Designing an antibody against a stress-response A/B barrel protein

The target, a stress-response A/B barrel domain-containing protein from leotiomyceta: MVVYHIVLLQVKSGASPENVKNAISNIETLKDTCLHRDTGAPYMLSSVGGRDNSLEGLQNGITHVIVEQFHSEEDRQYYLKHEEGHKNFVKGLAGLVDKVQIVGFTPGVF

The starting antibody Fv, numbered sequentially along each chain: VH: EVQLVESGGGLVQPGGSLRLSCAASGFPENYLVIHWVRQAPGKGLEWVAKINTRRDKIYYADSVKGRFTISADTSKNTAYLQMNSLRAEDTAVYYCSRYTFDSDGRLLNYWGQGTLVTVSS VL: DIQMTQSPSSLSASVGDRVTITCRASQDSDDDVAWYQQKPGKAPKLLIYSDTVLYSGVPSRFSGSRSGTDFTLTISSLQPEDFATYYCQQSSDNQLKTFGQGTKVEIK

A model of the two together, with the target as the first chain:
């Protein structure tokens, strides 16, 4: 079943806008560059991110959101455990963020 | 029909050379990720080498480094294992194996039927 | 390098028995373990990958588990077609694929 991995970021107010843009835009390349070590194939359904544009004022300090989809829980676990593109993305956030919050779900499971 | 077929096995003297082939057919991908695994008579499985032509990565088991070379010709959907300086302990059935994804992103695993290499005086 | 020590090397069991096979990694790591079944004269068949995930078409009587460096394959109720040799395999981030020595499961 398809699963979602959602990363909520509070970017530091003093962080370089160019560094933030570069770090976040790299997330959108992961769909194409993250290849499973056994198959050599892409395994992410989607990897997108952007700056919060909500109007309600309920973002609680969150400035940026990343949403990733996988075909299965197995692929999500592979990404989190083994994927160098994920590890490099996490390193690239060093010094740029005050808060990281992570949630995930399977559509239709309540 | 998805298929892996090994070929090139045979009898060879110690110090000799052989080249094995792993022909892949029926796979939709235009790149190769191939593992070689061997099994000596009456013994267990031993991983030998891996090639990934999409990332240009090659890996070897310590037991064969410097003697074996893995390569591929993606236009022929074929991987090769060049085995040099062969020793008696290289006697085995050599399998090639491949992993792919199905349409739901689940792992699929394929093996050939193996080719026998005998290194004997 | 990580070595996989598989035990027992062989066992005898009856149809309906619960069978447990263990692999121990020589070092703690985050590497995944796979389990294969092999019958004489045949290529191996994948049973379990990513420690616990059942391969497509494999009966639910097969299960895998992990505790630290110990990995276990369990067959909850052995069937006639399950008499075979079983191998664990660990893969690493460096693409090394170490097999255990194998466990032969024989009819009692």
């Amino acid at each position: 079943m398809v699963v979602y991995h959602i990363v909520l970021l509070q970017v530091k107010s003093g962080a370089s806008p160019e560094n933030v843009k570069n770090a976040i835009s790299n997330i959108e390349t992961l769909k194409d560059t993250c290849l499973h070590r056994d198959t050599g194939a892409p395994y992410m359904l989607s990897s997108v991110g952007g700056r919060d544009n909500s109007l309600e004022g309920l973002q609680n300090g969150i400035t940026h959101v990343i949403v990733e989809q996988f075909h299965s829980e197995e692929d999500r676990q592979y990404y989190l455990k083994h994927e160098e593109g994920h590890k490099n993305f996490v390193k690239g956030l060093a010094g740029l963020v005050d808060k990281v919050q992570i949630v995930g779900f399977t559509p239709g499971v309540f | 029909e998805v298929q892996l077929v090994e070929s090139g096995g045979g009898l060879v003297q110690p110090g000799g050379s052989l080249r094995l082939s792993c022909a892949a057919s029926g796979f939709p991908e235009n790149y190769l990720v191939i593992h070689w695994v061997r099994q000596a008579p009456g013994k267990g499985l031993e991983w030998v080498a891996k090639i990934n032509t999409r990332r240009d990565k090659i890996y070897y088991a310590d037991s064969v480094k410097g003697r074996f070379t893995i390569s591929a010709d993606t236009s022929k959907n074929t991987a090769y294992l060049q085995m040099n300086s062969l020793r008696a302990e290289d006697t085995a059935v050599y399998y090639c194996s491949r992993y792919t994804f199905d349409s739901d992103g689940r792992l699929l695993n394929y093996w050939g039927q193996g080719t026998l290499v005998t290194v004997s005086s | 390098d990580i070595q996989m020590t598989q035990s027992p090397s062989s066992l005898s069991a009856s149809v309906g028995d619960r069978v447990t096979i263990t692999c121990r990694a020589s070092q703690d790591s985050d590497d995944d373990v796979a389990w294969y079944q092999q019958k004489p004269g045949k290529a191996p068949k994948l049973l379990i990958y990513s420690d616990t995930v059942l391969y497509s078409g494999v009966p639910s009587r097969f299960s895998g588990s992990r505790s630290g460096t110990d990995f276990t394959l369990t067959i909850s109720s052995l069937q006639p077609e399950d008499f075979a040799t079983y191998y664990c395999q660990q893969s690493s981030d460096n693409q090394l694929k170490t097999f255990g020595q194998g466990t032969k499961v024989e009819i009692k």

Every structure here, and the effect of every sequence change, is computed rather than measured.

Is a variant with heavy-chain phenylalanine 101 to tryptophan and serine 103 to threonine likely to gain or lose affinity?

Prediction: Likely to lose it. In the starting design, our first incumbent, Phe101 in CDR-H3 rests against target His36, Thr39, Ala41 and Tyr43, while Ser103 grazes target His71. The variant cannot be placed reliably. Tryptophan may be too bulky for that patch, though the replacements are not tested separately.

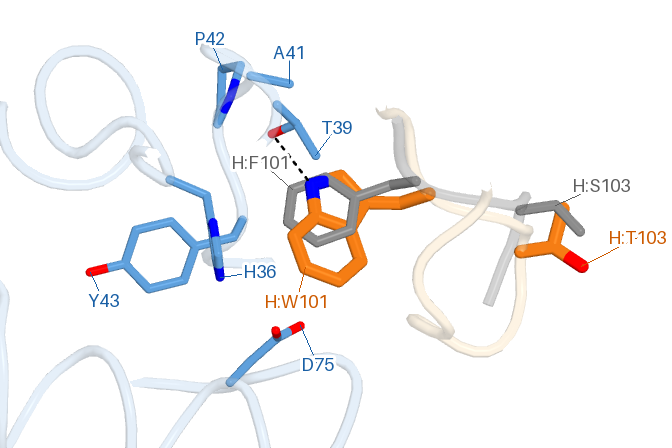
Heavy-chain phenylalanine 101 to tryptophan and serine 103 to threonine near target His36, Thr39, Ala41 and Tyr43, with old side chains gray, new ones orange and target residues blue. Only one of the repeated predictions is pictured each time, with dashes for its possible hydrogen bonds; a bond that most other predictions lack is treated as absent in the text.

Do heavy-chain tyrosine 99 to arginine and leucine 107 to aspartate reduce binding?

Prediction: Yes, they reduce it. Within CDR-H3, Tyr99 lies against target Asp38 and Thr39, and Leu107 brushes target His36 and Thr39. Arginine might seem a natural partner for Asp38, but no dependable pose emerges. Putting charges where uncharged side chains meet the target may cost more than it returns.

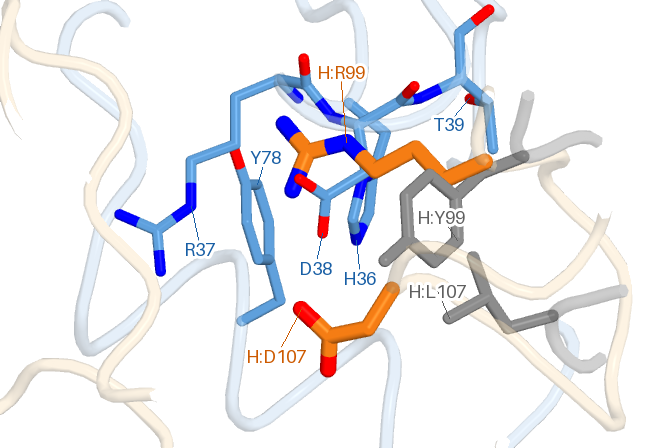
Heavy-chain tyrosine 99 to arginine and leucine 107 to aspartate, overlaid on the earlier pose near target His36, Asp38 and Thr39.

Are heavy-chain asparagine 30 to aspartate and light-chain aspartate 30 to asparagine a gain, a loss or neutral for binding?

Prediction: A large gain, and the pair becomes the incumbent. Heavy-chain position 30, in CDR-H1, makes no lasting contact before or after. In CDR-L1, Asp30 hydrogen-bonds to target Lys81 through its own backbone, whereas Asn30 bonds to the lysine's backbone; both pack against it. A neutral amide may suit that spot better, but neither replacement can claim the credit alone.

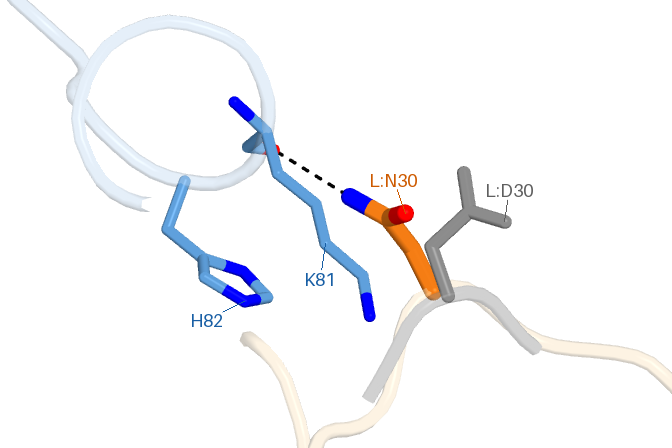
Light-chain aspartate 30 to asparagine beside target Lys81 and His82.

How would heavy-chain leucine 108 to valine and light-chain serine 92 to proline change the interaction?

Prediction: They would weaken it greatly. Leu108 in CDR-H3 has no regular contact with the target, while Ser92 in CDR-L3 hydrogen-bonds to target Arg37 through its backbone. The variant's placement is uncertain. Either replacement could reshape its loop, and the contacts do not say which matters.

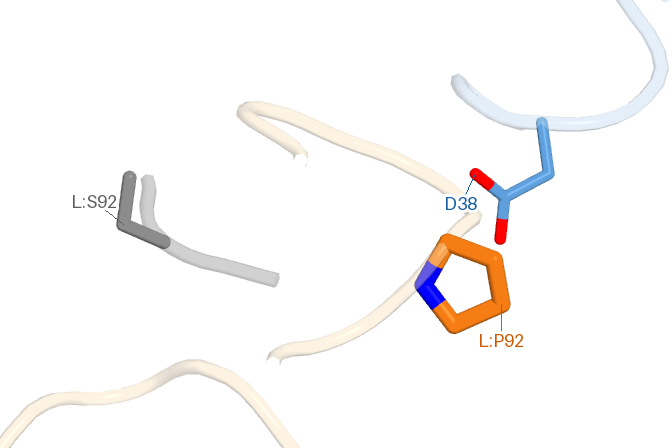
Light-chain serine 92 to proline, overlaid on the earlier pose near target Asp38.

For tighter binding, is a variant with light-chain aspartate 31 to glutamine and serine 92 to proline worth synthesizing?

Prediction: Yes, likely worth it, and it takes over as incumbent. Position 31 in CDR-L1 only skims target Lys81 either way, and Pro92 keeps the backbone hydrogen bond to target Arg37. Elsewhere, heavy-chain Lys50 gains a salt bridge to target Asp38 and light-chain Ser91 a backbone bond to Arg37, while light-chain Asp32 and Asp93 lose their salt bridges to Arg37. Proline may steady the loop, though its share of the gain is unknown. Its acceptance here casts suspicion on heavy-chain Val108 in the previous trial.

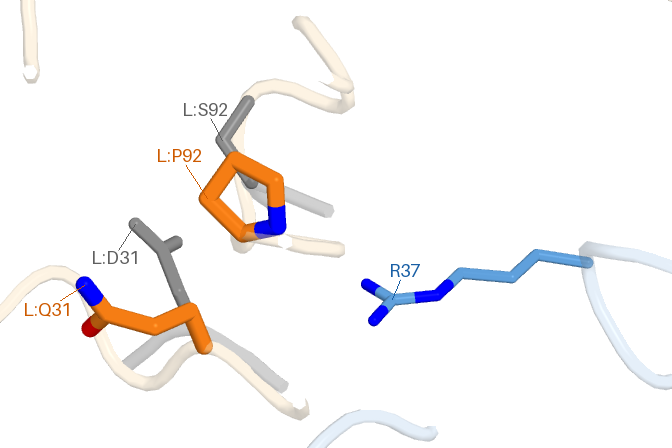
Light-chain serine 92 to proline and aspartate 31 to glutamine, with target Arg37.

What is the effect on binding of heavy-chain arginine 55 to tyrosine and phenylalanine 101 to valine?

Prediction: Negative, strongly so. Arg55 in CDR-H2 hydrogen-bonds to the backbone of target Thr33 and lies along target Leu35. Tyrosine may not reproduce that flexible reach, and valine probably covers too little of Phe101's patch. No convincing pose remains, and either change could be responsible.

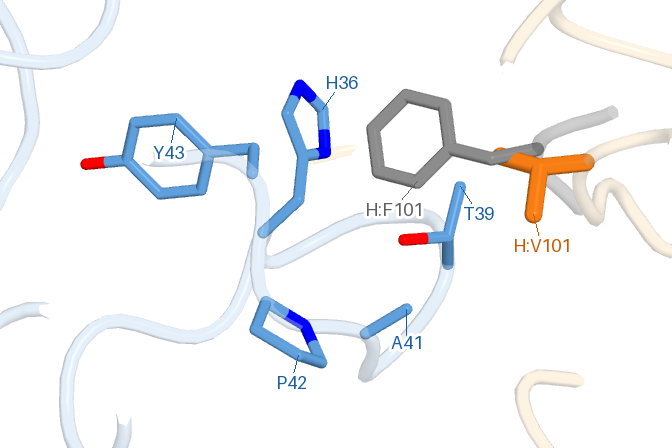
Heavy-chain phenylalanine 101 to valine, overlaid on the earlier pose near target His36, Thr39, Ala41 and Tyr43.

Is affinity likely to rise or fall with heavy-chain tyrosine 31 to glutamine and light-chain asparagine 30 to tryptophan?

Prediction: Likely to fall sharply. Tyr31 in CDR-H1 hydrogen-bonds to the backbone of target Thr39 and Gly40 and rests on Gly40, while Asn30 bonds to the backbone of target Lys81. The variant finds no reliable position. Losing the ring at one site or crowding the other could explain it.

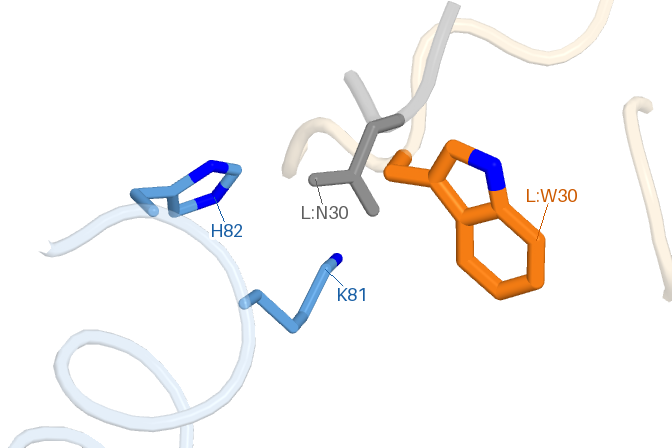
Light-chain asparagine 30 to tryptophan, overlaid on the earlier pose beside target Lys81 and His82.

Do heavy-chain arginine 54 to serine and aspartate 104 to serine reduce binding?

Prediction: Yes, substantially. Arg54 in CDR-H2 packs against target Leu35 and hydrogen-bonds to the backbone of target Gly40; Asp104 in CDR-H3 just reaches target His71. The variant's pose is doubtful. Serine is probably too short to do arginine's job, although the trial does not isolate that replacement.

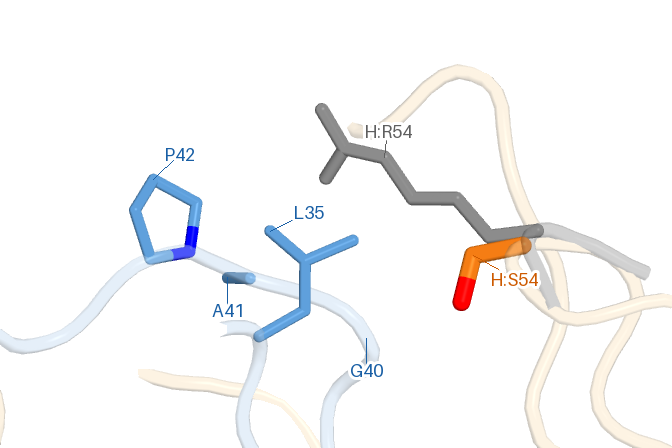
Heavy-chain arginine 54 to serine, overlaid on the earlier pose near target Leu35 and Gly40.

Do heavy-chain tyrosine 31 to phenylalanine and leucine 107 to asparagine count as a gain, a loss or neutral?

Prediction: A large loss. Phenylalanine keeps Tyr31's ring but lacks the hydroxyl that could bond to the target's backbone at Thr39 and Gly40. Asparagine puts a polar group where Leu107 grazes target Thr39. Either might matter, and there is no trustworthy pose to decide between them.

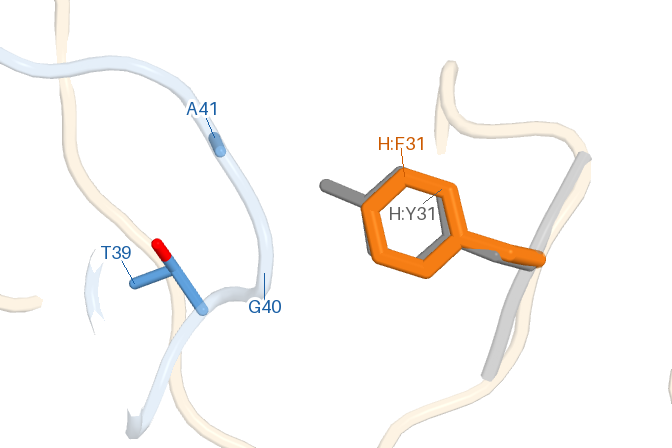
Heavy-chain tyrosine 31 to phenylalanine, overlaid on the earlier pose near target Thr39, Gly40 and Ala41.

How would light-chain aspartate 93 to tyrosine change the interaction?

Prediction: It would weaken it severely. Asp93 in CDR-L3 forms a salt bridge with target Lys87 and a hydrogen bond with target His82. With tyrosine, the complex is no longer placed with confidence. As this replacement stands alone, it suggests that this basic part of the target favors a compact acid over a large neutral ring.

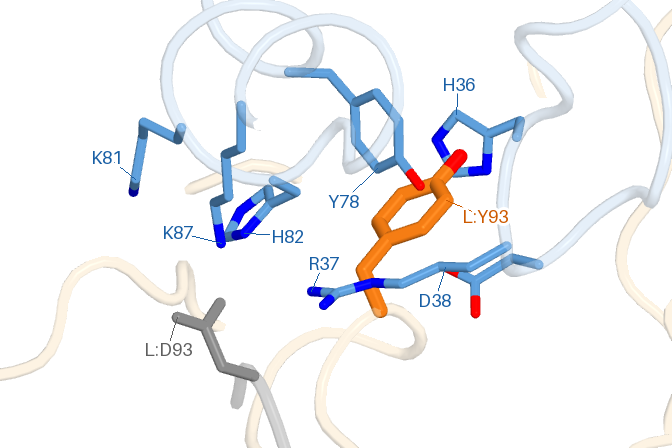
Light-chain aspartate 93 to tyrosine, overlaid on the earlier pose near target Arg37, His82 and Lys87.

Is a variant with heavy-chain asparagine 52 to glycine and light-chain valine 53 to isoleucine worth making for tighter binding?

Prediction: No, it probably binds much worse. Asn52 in CDR-H2 lightly touches target Arg37, and Val53 in CDR-L2 sits against target Glu74. The variant lacks a dependable pose. Glycine could loosen its loop, or isoleucine could crowd Glu74, but such modest contacts do not readily explain so large a drop.

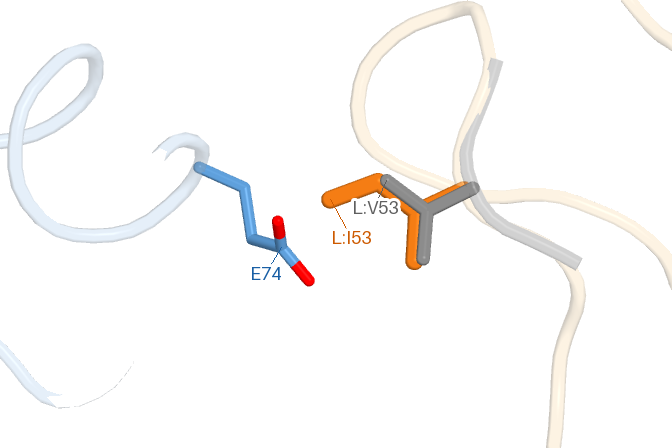
Light-chain valine 53 to isoleucine, overlaid on the earlier pose beside target Glu74.

What does heavy-chain phenylalanine 101 to asparagine do to binding?

Prediction: Negative, by a wide margin. The pose shifts, and Asn101 merely brushes target Ser72 and Glu74, away from the His36, Thr39, Ala41 and Tyr43 patch. Heavy-chain Lys50 also loses its salt bridge to target Asp38. The phenyl ring appears to anchor the antibody, with a size and nonpolar surface that none of the alternatives tried here shares.

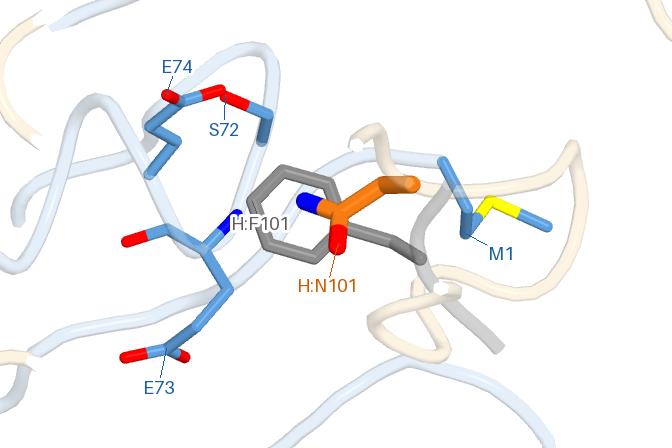
Heavy-chain phenylalanine 101 to asparagine near target Ser72 and Glu74, with the old binder overlaid on the new pose.

Are light-chain valine 53 to threonine and serine 91 to aspartate likely to gain or lose affinity?

Prediction: Likely to lose a great deal. Thr53 only skims target Glu74, where valine packs. In CDR-L3, Asp91 keeps serine's backbone bond to target Arg37 and adds packing and a salt bridge, but it also approaches the like-charged target Asp38. Heavy-chain Lys50 loses its bridge to Asp38, heavy-chain Tyr31 its bond to target Gly40, and light-chain Gln95 its packing on Arg37. Repulsion from Asp38 may outweigh the new attraction.

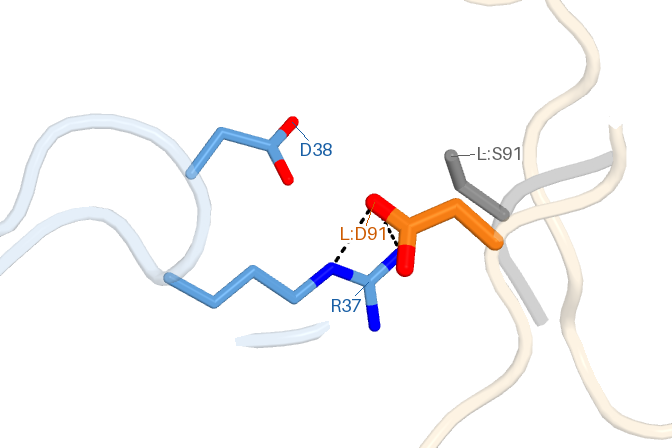
Light-chain serine 91 to aspartate beside target Arg37 and Asp38.

Do heavy-chain tyrosine 99 to aspartate and light-chain asparagine 30 to lysine reduce binding?

Prediction: Yes, drastically. Tyr99 rests on target Asp38 and Asn30 bonds to the backbone of target Lys81, so each replacement puts a charge near one of the same sign. Repulsion is plausible at either site, though no reliable pose is available to show it. Neither charge at heavy-chain position 99 has appeared in a favored design.

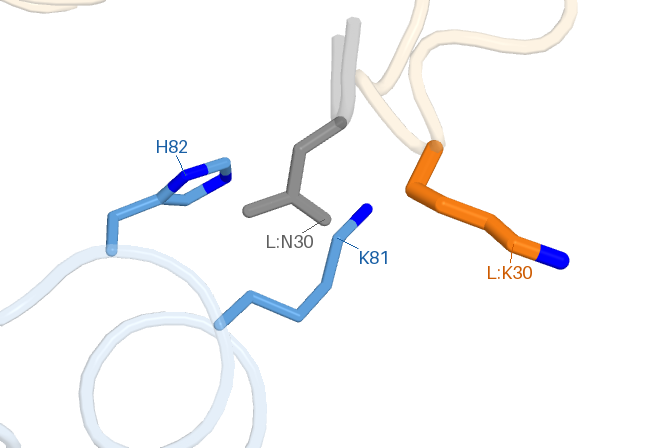
Light-chain asparagine 30 to lysine, overlaid on the earlier pose beside target Lys81 and His82.

Is heavy-chain tyrosine 31 to arginine a gain, a loss or neutral?

Prediction: A large loss, with the pose left uncertain. Arginine can donate hydrogen bonds, but apparently cannot stand in for tyrosine against target Thr39 and Gly40. Together with the glutamine and phenylalanine variants, this suggests that the site favors both a ring and a hydroxyl, although only arginine is tested alone.

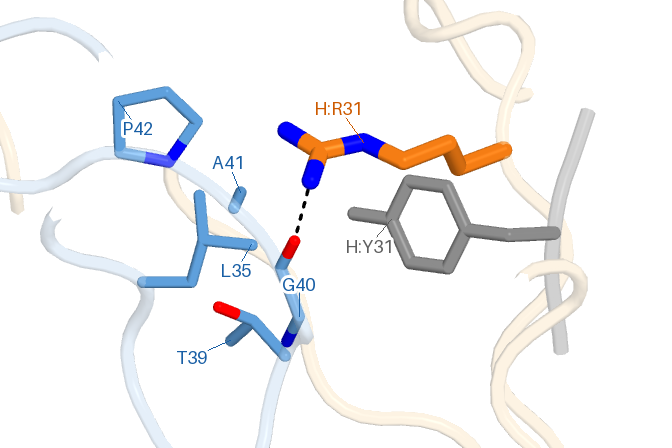
Heavy-chain tyrosine 31 to arginine near target Thr39, Gly40 and Ala41.

How would light-chain lysine 97 to tyrosine change the interaction?

Prediction: It would strengthen it, making this the new incumbent. Lys97 in CDR-L3 forms a salt bridge with target Asp38, whereas Tyr97 only grazes Asp38 and target Arg37. Light-chain Ser91 gains a hydrogen bond to Arg37, and light-chain Asp93 recovers its salt bridge there. Heavy-chain Tyr31 loses its bond to target Gly40, and heavy-chain Lys50 its bridge to Asp38. Removing a positive charge near Arg37 may let that arginine settle better into the light chain.

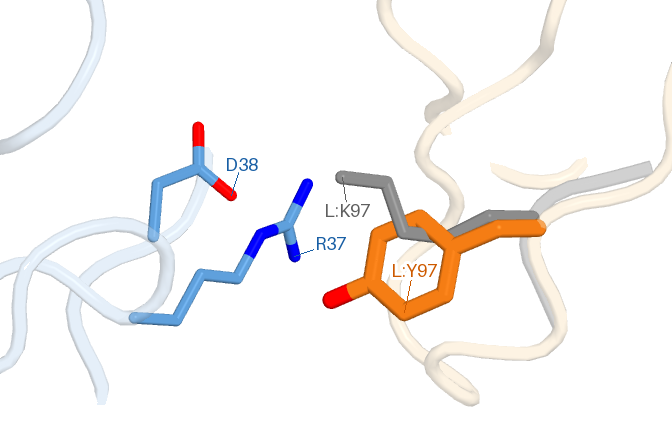
Light-chain lysine 97 to tyrosine beside target Arg37 and Asp38.

Is heavy-chain asparagine 109 to glutamine worth synthesizing for tighter binding?

Prediction: No, it probably binds far worse. Asn109 in CDR-H3 has no sustained contact with the target, yet lengthening it by a methylene leaves no credible pose. The contacts offer no explanation; an effect on the loop's shape is one possibility.

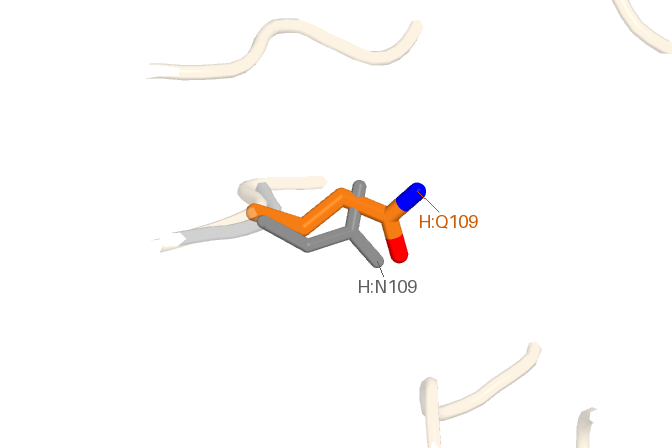
Heavy-chain asparagine 109 to glutamine, overlaid on the earlier pose, with no target residue near enough to draw.

What is the effect of light-chain valine 53 to threonine on binding?

Prediction: Neutral, so the incumbent stays. Threonine has nearly valine's shape, keeps the packing against target Glu74 and adds a hydrogen bond to it. That bond may only repay the cost of shedding water. The result points to light-chain Asp91 as the likelier problem in the earlier pairing, though the background has changed since.

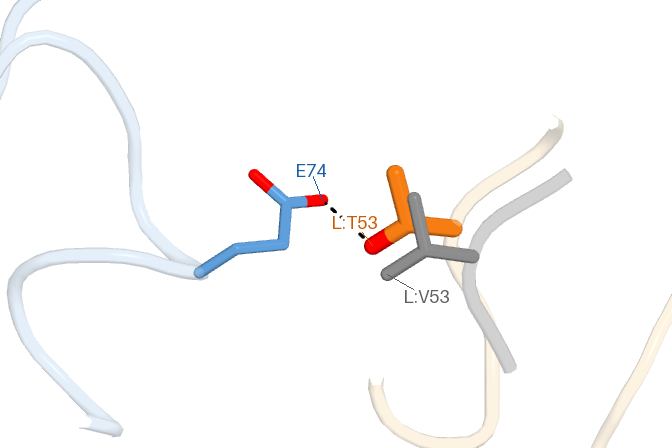
Light-chain valine 53 to threonine beside target Glu74.

The best design overall is the incumbent: VH: EVQLVESGGGLVQPGGSLRLSCAASGFPEDYLVIHWVRQAPGKGLEWVAKINTRRDKIYYADSVKGRFTISADTSKNTAYLQMNSLRAEDTAVYYCSRYTFDSDGRLLNYWGQGTLVTVSS VL: DIQMTQSPSSLSASVGDRVTITCRASQDSNQDVAWYQQKPGKAPKLLIYSDTVLYSGVPSRFSGSRSGTDFTLTISSLQPEDFATYYCQQSPDNQLYTFGQGTKVEIK

It carries heavy-chain asparagine 30 to aspartate, plus light-chain aspartate 30 to asparagine, aspartate 31 to glutamine, serine 92 to proline and lysine 97 to tyrosine. Its interface is confidently modelled, and its predicted binding is far better than the start's.

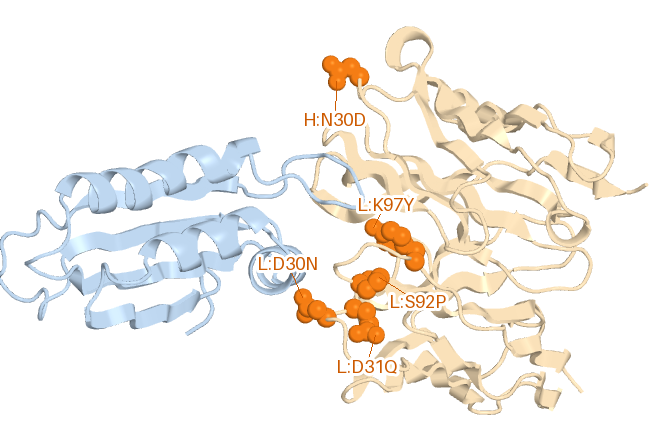
The whole final complex, with the target pale blue, the binder pale orange and side chains that differ from the start as orange spheres.

Against the target's loop from Leu35 to Tyr43, the predictions favor heavy-chain aromatics: Phe101 on His36, Thr39, Ala41 and Tyr43, and Tyr31 on Thr39 and Gly40. With less direct evidence, they favor keeping heavy-chain Tyr99 against target Asp38, and the long Arg54 and Arg55 reaching across target Leu35 to the backbone.

On the light chain, they favor the acids Asp32 and Asp93 facing target Arg37, Lys81, His82 and Lys87, with a neutral amide at position 30. Around target Arg37 they prefer uncharged Ser91 and Tyr97 and accept Pro92, while either valine or threonine suits position 53. They discourage resizing heavy-chain Phe101, placing like charges beside target Asp38 or Lys81, and assuming that a CDR-H3 residue is free to change because it makes no contact.